The starting design is an antibody Fv that sits against a thioredoxin-like fold domain-containing protein from Campylobacterales, its loops reaching across strand, loop and helix residues. Every structure and binding outcome here is a computational prediction, not a measured result.

Target sequence: MKTILLVSFLFGSILMIKEQSLLKTETMTYEKALAISKQNNKPIMLKLTANNCKFCLKMENEVLSDIGVKSLLDENFITVSFNVDKEALPLNLEKSITPTFVFVDKNEKITSKLPGSWSKKDFIELLNNRI

Starting design: VH: QVQLKQSGPGLVQPGGSLSITCTVSGFSLTDSNIHWVRQSPGKGLEWLGVISSSGSPSYNTPFTSRLSINKDNSKSQVFFKMNSLQSNDTAIYYCAREDGEGGLTMAYWGQGTLVTVSA VL: DIQMTQSPVILSVSPGERVSFSCRASQSILQQLHWYQQRTNGSPRLLIKYALLRESGIPSRFSGSGSGTDFTLSINSVESEDIADYYCQQQGGLPYTFGAGTKLELK

Predicted structure:
């Protein structure tokens, strides 16, 4: 009797940990990114993409997948992705050309908009100018 | 070599329609966005719209009711059509390609098409 | 609409001189500012993108600076081929707008 109750309590705790882990792997929302931005004093980079966006794929494959770029982003920014064909955009942003990178400070001020795909060298320079 | 070649000049009567074909070479329309800009005699440059590499157009708000941008990737052609022209639509019309980064910058320009709306 | 004010209307200089072109936005456009050159009977040519970045193939004598509302294009040593009209363009807000231009001429 008592041994069965202890095992049931352990399974309940494991399920709560799994749910917490699943919540941590969910897509980053703008509201969560803003909370983390305020907590860690890091600006937000919004990555605006679209369905069938060839330049979005080029940017992912040639620039954003680079380990140096990933490290620069992870250390200095909170990255949030939006598909403009599937989602409403935050901050009253209008749909336009994709990809577009929008930089937002912890006070929700848009500090920069960078439409288009970028060479790795130029994108690193643009990121460094926004730290 | 990147080139954008536009169809020749036009004379349009008030209320008429304008059609310009921009034929591209040295790149694929599936890899580029194509912008349209006009320049009025003695006036400034005005951005009209863009067609994305995926074929989605975006228009400057005052033109949304009368402007249509389409393309045929296999023919390397972009089609600009504007309706209900008036005398203040007299301008040189340009197609332009971005700098190869897929943005809103306009790095490569066609030769321009002079369009005159008769008074 | 965001108004782009360019000054002066005309710049007259000798070859080898340094020149600066001013562009002012009616409200902050961050760094969403591009510069174009247009020679007589030519199409516009992109020089500087996003206020600071020189387009590929543009001579190093051209540079851009500024952020917010005040922007400058500079040529550190003018050459005769630089005779043209120069336009700034903003992409900080719709509709995208151009300045009226500054004419560069040689004395």
């Amino acid at each position: 009797m008592k041994t069965i109750l202890l095992v049931s309590f352990l399974f309940g705790s494991i399920l709560m940990i799994k749910e917490q882990s699943l919540l941590k792997t969910e897509t980053m929302t703008y509201e969560k990114a803003l909370a983390i931005s305020k907590q860690n004093n890091k600006p937000i980079m919004l990555k605006l993409t679209a369905n069938n966006c060839k330049f979005c794929l080029k940017m992912e494959n040639e620039v954003l997948s680079d380990i140096g770029v990933k490290s620069l982003l992870d250390e200095n920014f909170i990255t949030v992705s939006f598909n403009v064909d599937k989602e409403a955009l935050p901050l009253n942003l209008e749909k336009s050309i994709t990809p577009t990178f929008v930089f937002v400070d912890k006070n929700e001020k848009i500090t920069s908009k960078l439409p288009g795909s970028w060479s790795k060298k130029d994108f690193i320079e643009l990121l460094n100018n926004r730290i | 070599q990147v080139q954008l070649k536009q169809s020749g000049p036009g004379l349009v009567q008030p209320g008429g329609s304008l059609s310009i074909t921009c034929t591209v070479s040295g790149f694929s329309l599936t890899d580029s966005n194509i912008h349209w800009v006009r320049q009025s005699p003695g006036k400034g440059l005005e951005w009209l719209g863009v067609i994305s590499s995926s074929g989605s157009p975006s228009y400057n708000t005052p033109f949304t009711s009368r402007l249509s941008i389409n393309k045929d990737n296999s023919k390397s052609q972009v089609f600009f059509k504007m309706n209900s022209l008036q005398s203040n639509d007299t301008a040189i019309y340009y197609c332009a390609r971005e700098d190869g980064e897929g943005g809103l910058t306009m790095a490569y320009w066609g030769q321009g098409t002079l369009v005159t709306v008769s008074a | 609409d965001i108004q782009m004010t360019q000054s002066p209307v005309i710049l007259s200089v000798s070859p080898g001189e340094r020149v600066s072109f001013s562009c002012r936005a009616s409200q902050s456009i961050l760094q969403q500012l591009h510069w174009y050159q247009q020679r007589t009977n030519g199409s516009p040519r992109l020089l500087i993108k996003y206020a600071l970045l020189r387009e590929s193939g543009i001579p190093s004598r051209f540079s851009g600076s500024g952020s917010g509302t005040d922007f400058t294009l500079s040529i550190n040593s003018v050459e005769s081929e630089d005779i043209a009209d120069y336009y700034c363009q903003q992409q900080g807000g719709l509709p995208y707008t151009f300045g009226a231009g500054t004419k560069l001429e040689l004395k």

The prefixes H: and L: mark the binder's heavy and light chains, each numbered sequentially; target residues have no prefix.

H:Asp31 forms a salt bridge with Lys54, H:Glu101 hydrogen-bonds to Ser117 through its backbone, and H:Leu104 rests on Ile97 and Pro115. From the light chain, L:Leu30 lies along Ile110 to Ser112, L:Gln31 and L:Gln32 hydrogen-bond to Arg130 and the Lys113 backbone respectively, and L:Tyr50 and L:Leu53 meet Trp118.

## Design 1: CDR-H2

H:Ser52 has no lasting contact with the target. Can H:Ser52Trp make a difference?

Result: The design ranks better and becomes the working design. The tryptophan has no lasting contact either. Elsewhere, L:Gln31 gains a hydrogen bond to Ser112, but the contacts at the replaced position do not explain the improvement.

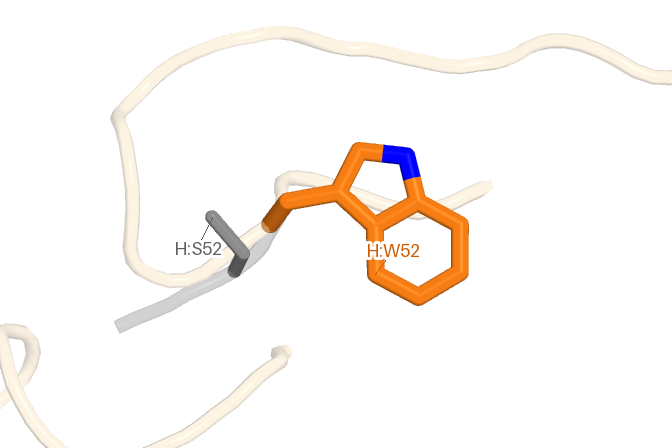
H:Ser52Trp, with the old binder laid onto the new pose, the old side chain gray and the new orange; target residues, blue in close-ups, are too distant to appear here. Only one of the repeated predictions is pictured each time, with dashes for its possible hydrogen bonds; the text follows the consensus of the predictions, so the two can differ.

## Design 2: CDR-L2

L:Leu53 nestles against Trp118 and the helix residues Asp122, Glu125 and Leu126. How does L:Leu53Tyr fare?

Result: It scores far below the working design and is dropped. The calculation finds no reliable pose, so the new contacts are unknown. A long, rigid aromatic side chain may fit poorly where leucine sits.

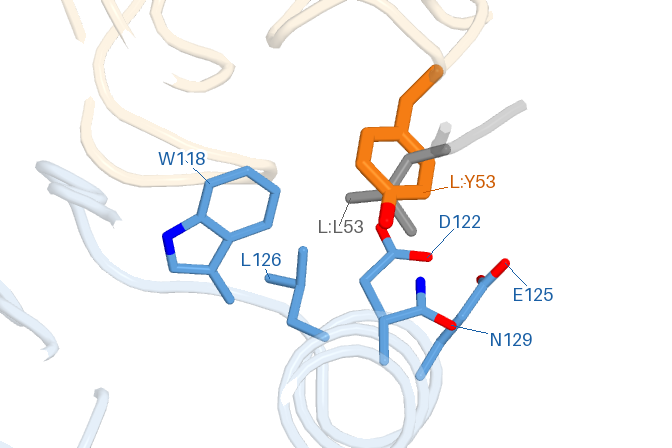
L:Leu53Tyr with target Trp118, Asp122, Glu125 and Leu126.

## Design 3: CDR-L2

L:Tyr50 covers Leu114, Pro115 and Trp118. What does the smaller ring of L:Tyr50His do?

Result: The ranking is essentially unchanged, and tyrosine stays. Histidine keeps Pro115 and Trp118 but loses Leu114, suggesting that this last contact adds little.

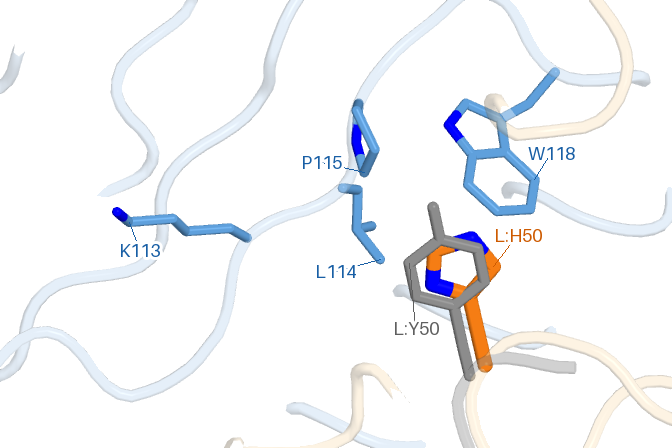
L:Tyr50His with target Leu114, Pro115 and Trp118.

## Design 4: Light framework

L:Lys49 only grazes Asp122. What follows from L:Lys49Tyr?

Result: The calculation strongly disfavors it, so lysine remains. No dependable pose emerges. Losing a positive charge near Asp122, or adding a bulky ring, could be responsible.

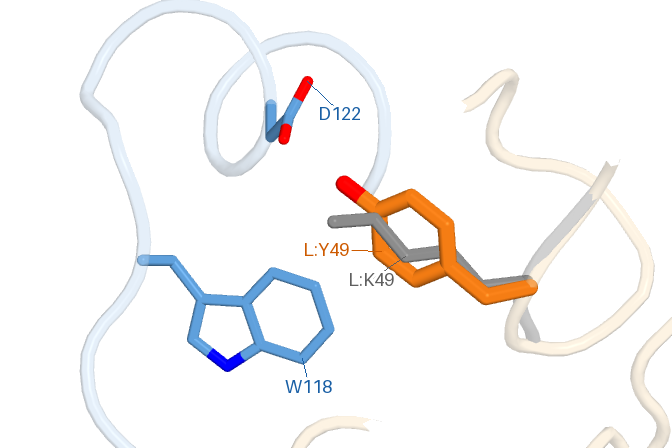
L:Lys49Tyr laid onto the earlier pose, with target Trp118 and Asp122.

## Design 5: CDR-H3

H:Leu104 rests on Ile97 and Pro115. Does switching to its isomer, H:Leu104Ile, matter?

Result: The design ranks worse and is set aside. Isoleucine keeps both partners and adds Gly116, so lost contacts are not the explanation. Branching nearer the backbone may suit this loop less well.

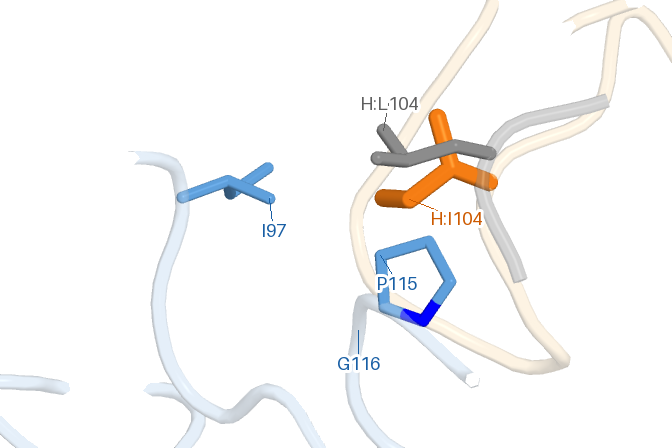
H:Leu104Ile with target Ile97, Pro115 and Gly116.

## Design 6: CDR-L1 and CDR-L2

In the working design, L:Gln32 just brushes Lys113, and L:Leu52 leans on Asn129. What happens with L:Gln32Asn and L:Leu52Phe together?

Result: The modelled interface improves greatly, and both replacements enter the working design. L:Asn32 hydrogen-bonds to the Lys113 backbone and L:Phe52 spreads over Glu125, Leu126 and Asn129, while L:Gln31 loses its bond to Ser112. A better-placed amide and broader helix coverage could both help, though this design cannot separate them.

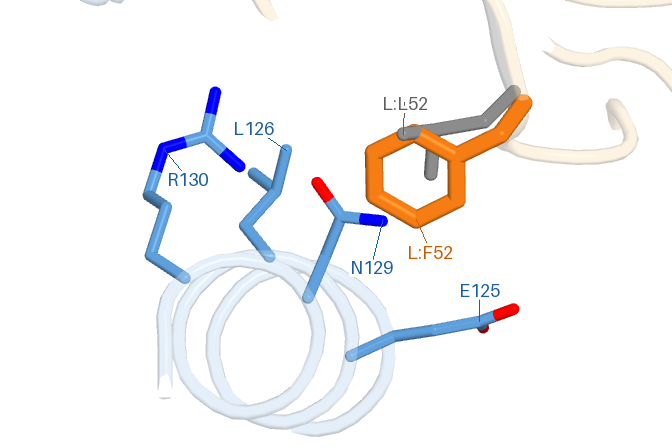
L:Leu52Phe with target Glu125, Leu126, Asn129 and Arg130.

## Design 7: CDR-L1

L:Asn32 now bonds to the Lys113 backbone. What if L:Asn32Gln restores the longer side chain?

Result: This scores below the working design, which keeps asparagine. Glutamine again makes only glancing contact with Lys113. Asparagine thus contributes in its own right, probably because its shorter reach lines the amide up with the strand's backbone.

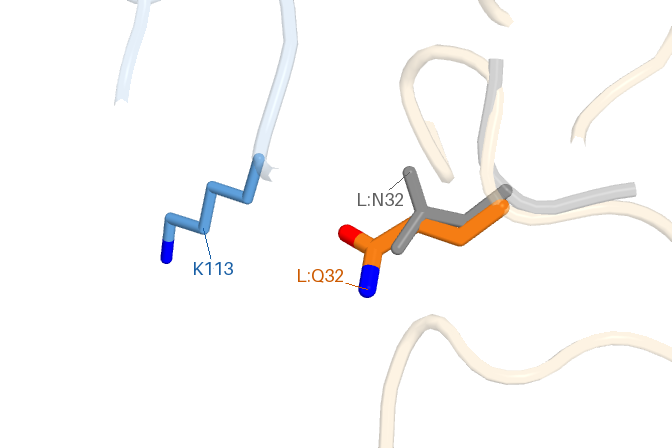
L:Asn32Gln with target Lys113.

## Design 8: CDR-L2

L:Leu53 contacts Trp118, Glu125 and Leu126. With phenylalanine now next door, how does L:Leu53Tyr do?

Result: It again ranks far worse, and leucine stays. There is still no trustworthy pose, which suggests a difficulty with tyrosine here whichever neighbor it has.

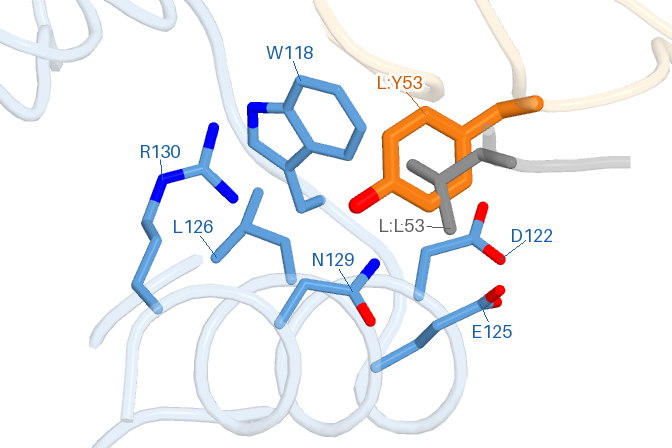
L:Leu53Tyr with target Trp118, Asp122, Glu125 and Leu126.

## Design 9: CDR-H3

H:Gly102 lightly touches Ser117 and Trp118. What comes of giving it a side chain through H:Gly102Tyr?

Result: The design is predicted to bind more weakly and is not kept. The tyrosine's backbone hydrogen-bonds to that of Ser117, but H:Gly100 loses a backbone bond to the same residue. Glycine may allow a loop shape that tyrosine disturbs.

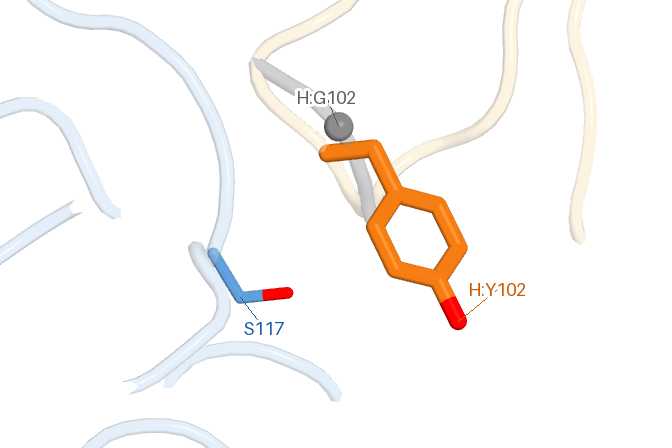
H:Gly102Tyr with target Ser117.

## Design 10: CDR-H1 and CDR-L2

H:Asp31 pairs with Lys54 and touches Phe55, while L:Phe52 covers Glu125, Leu126 and Asn129. How do H:Asp31Tyr and L:Phe52Tyr fare together?

Result: The modelled interface deteriorates sharply, and neither is adopted. H:Tyr31 lies against Lys54 without a salt bridge. L:Tyr52 keeps Asn129 and bonds to Arg130 but leaves Glu125 and Leu126, and H:Gly100 loses its bond to the Ser117 backbone. Lost charge pairing and lost packing may share the blame.

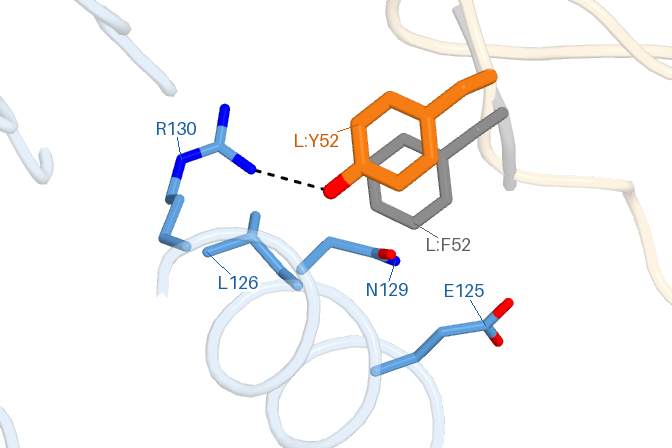
L:Phe52Tyr with target Glu125, Leu126, Asn129 and Arg130.

## Design 11: CDR-H3 and CDR-L2

H:Leu104 sits on Ile97, Pro115 and Gly116, and L:Phe52 on Glu125, Leu126 and Asn129. What do H:Leu104His and L:Phe52Thr bring?

Result: The pair is heavily disfavored by the calculation and discarded. Histidine retains only Pro115, and threonine scarcely reaches Glu125. The binder shifts, losing the hydrogen bonds from H:Gly103 to Ser117 and L:Asn32 to Lys113, along with L:Leu30's contact with Ile110. Making both hydrophobic positions polar plausibly unseats it.

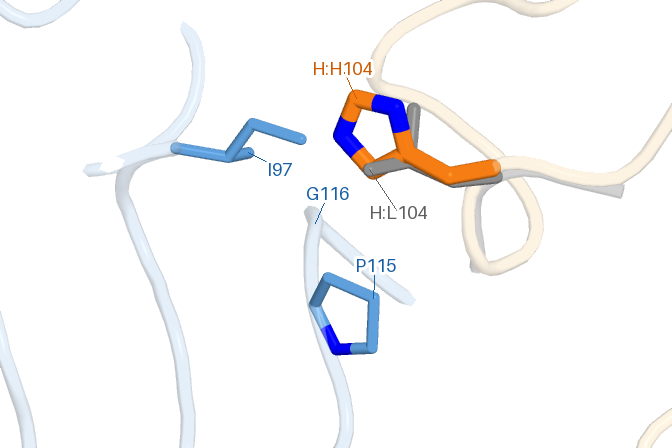
H:Leu104His with target Ile97, Pro115 and Gly116.

## Design 12: CDR-L2

L:Phe52 still spans Glu125, Leu126 and Asn129. What does L:Phe52Tyr do alone?

Result: It ranks worse, so phenylalanine stays. Tyrosine keeps Leu126 and Asn129 and hydrogen-bonds to Arg130, but gives up Glu125; accommodating the hydroxyl may displace the ring. The drop is smaller than in Design 10, implying that H:Asp31Tyr added to the cost there.

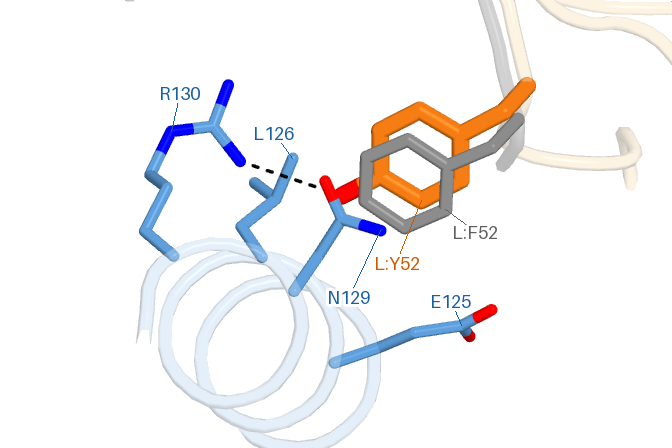
L:Phe52Tyr with target Glu125, Leu126, Asn129 and Arg130.

## Design 13: CDR-H3

H:Gly100 hydrogen-bonds to Ser117 through its backbone. How does the interface respond to H:Gly100Phe?

Result: This design is predicted to bind more tightly and becomes the working design. Phenylalanine preserves the backbone-to-backbone bond with Ser117 and settles against Phe55. The likely benefit is added nonpolar packing with that bond still in place.

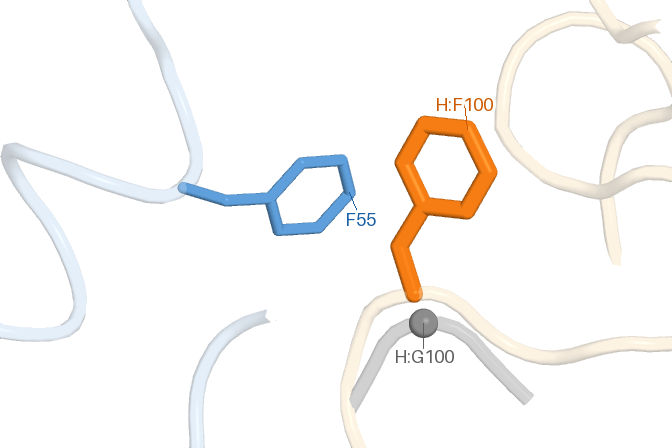
H:Gly100Phe with target Phe55.

## Design 14: CDR-H3 and CDR-L1

H:Phe100 meets Phe55 and Ser117, while L:Gln31 hydrogen-bonds to Asn129 and Arg130. What is the effect of H:Phe100Met with L:Gln31Arg?

Result: The pair scores about level with the working design and is not carried forward. Methionine keeps both contacts and adds Ile97. Arginine loses the hydrogen bonds and brings a positive charge near Arg130, and L:Leu53 leaves Trp118. A gain may offset a loss, or both replacements may matter little.

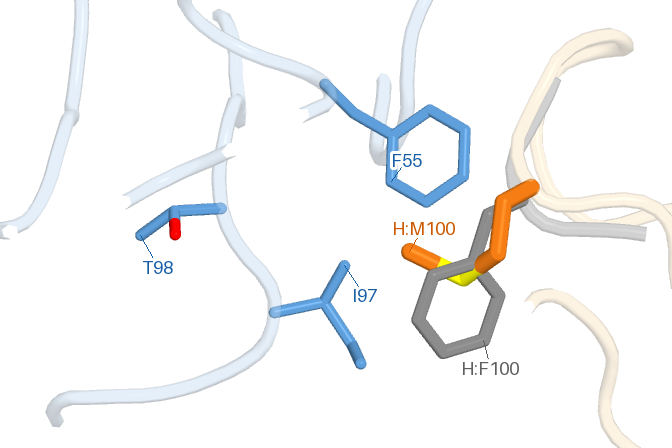
H:Phe100Met with target Phe55, Ile97 and Thr98.

## Design 15: CDR-H3 and CDR-L2

H:Gly103 skims Pro115, Ser117 and Trp118; L:Leu53 contacts Trp118, Asp122, Glu125 and Leu126. Where do H:Gly103Pro and L:Leu53Tyr lead?

Result: The design scores far below the working design, and both are dropped. Proline meets Trp118, and tyrosine keeps all of leucine's partners except Glu125. H:Leu104 gains a backbone bond to Pro115, and L:Gln31 trades Asn129 for Ser112 and Leu114, but H:Phe100 loses its Ser117 bond and L:Phe52 loses Glu125. Earlier results cast suspicion on tyrosine; proline's own effect is unknown.

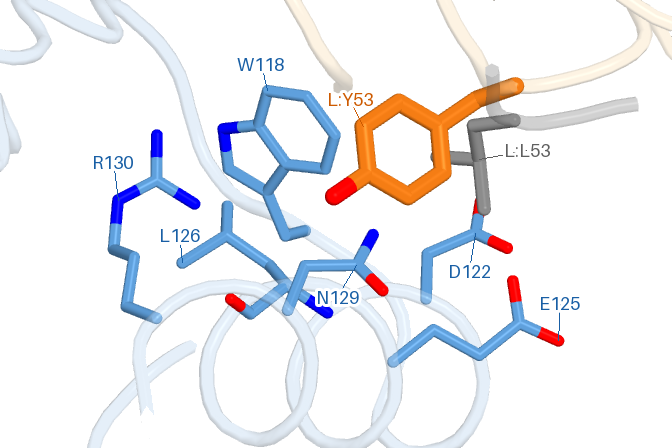
L:Leu53Tyr with target Trp118, Asp122, Glu125 and Leu126.

## Design 16: CDR-L2

Together, L:Phe52 and L:Leu53 cover Trp118 and the partly acidic helix face from Asp122 to Asn129. How do the polar replacements L:Phe52Gln and L:Leu53His fare?

Result: The modelled interface deteriorates, and the working design stands. Histidine hydrogen-bonds to Asp122 and Glu125 and touches Leu126 but not Trp118; glutamine keeps only Asn129. L:Lys49 exchanges a salt bridge with Asp122 for contact with Trp118, L:Gln31 switches from Asn129 to Ser112, and L:Asn32 loses its Lys113 bond. The new polar contacts apparently do not repay these losses.

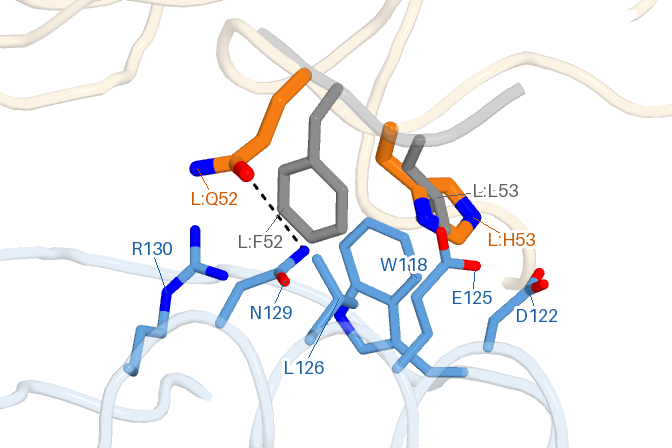
L:Phe52Gln and L:Leu53His with target Trp118, Asp122, Glu125, Leu126 and Asn129.

## What the predictions favor

Design 13 is the best overall and ranks far better than the start. It carries H:Ser52Trp, H:Gly100Phe, L:Gln32Asn and L:Leu52Phe.

Final design: VH: QVQLKQSGPGLVQPGGSLSITCTVSGFSLTDSNIHWVRQSPGKGLEWLGVIWSSGSPSYNTPFTSRLSINKDNSKSQVFFKMNSLQSNDTAIYYCAREDFEGGLTMAYWGQGTLVTVSA VL: DIQMTQSPVILSVSPGERVSFSCRASQSILQNLHWYQQRTNGSPRLLIKYAFLRESGIPSRFSGSGSGTDFTLSINSVESEDIADYYCQQQGGLPYTFGAGTKLELK

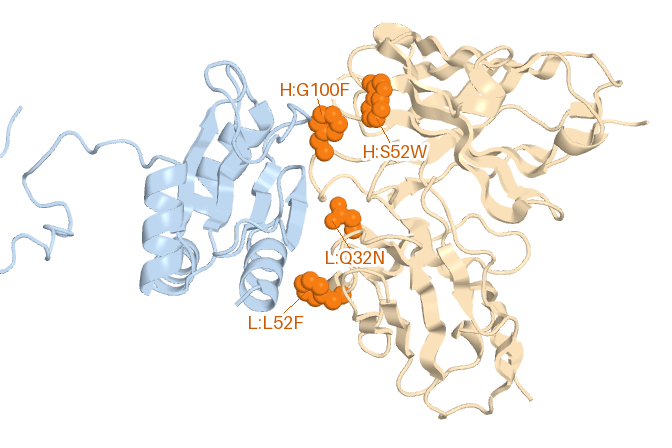
The final complex, with the target pale blue, the binder pale orange and the side chains that differ from the start as orange spheres.

The predictions favor nonpolar coverage of Trp118 and the helix around Leu126, supplied by L:Phe52 and L:Leu53, with a tyrosine or histidine ring at L:50 over Pro115 and Trp118. In CDR-H3, they favor H:Leu104 on Ile97 and Pro115, a flexible H:Gly102, and a hydrophobic residue at H:100, phenylalanine or possibly methionine, that reaches Phe55 while bonding to the Ser117 backbone. H:Trp52 is favored for reasons that remain unclear.

Among polar contacts, the short amide of L:Asn32 is preferred at the Lys113 backbone. The final model also pairs H:Asp31 with Lys54, L:Lys49 with Asp122, and L:Gln31 with Asn129 and Arg130.

The calculations argue against tyrosine at L:49 and L:53 above all, and also at L:52, H:102 and probably H:31. They likewise disfavor isoleucine at H:104 and making L:52 and L:53 polar together. On this helix, an extra hydrogen bond appears to be a poor trade for well-fitted packing.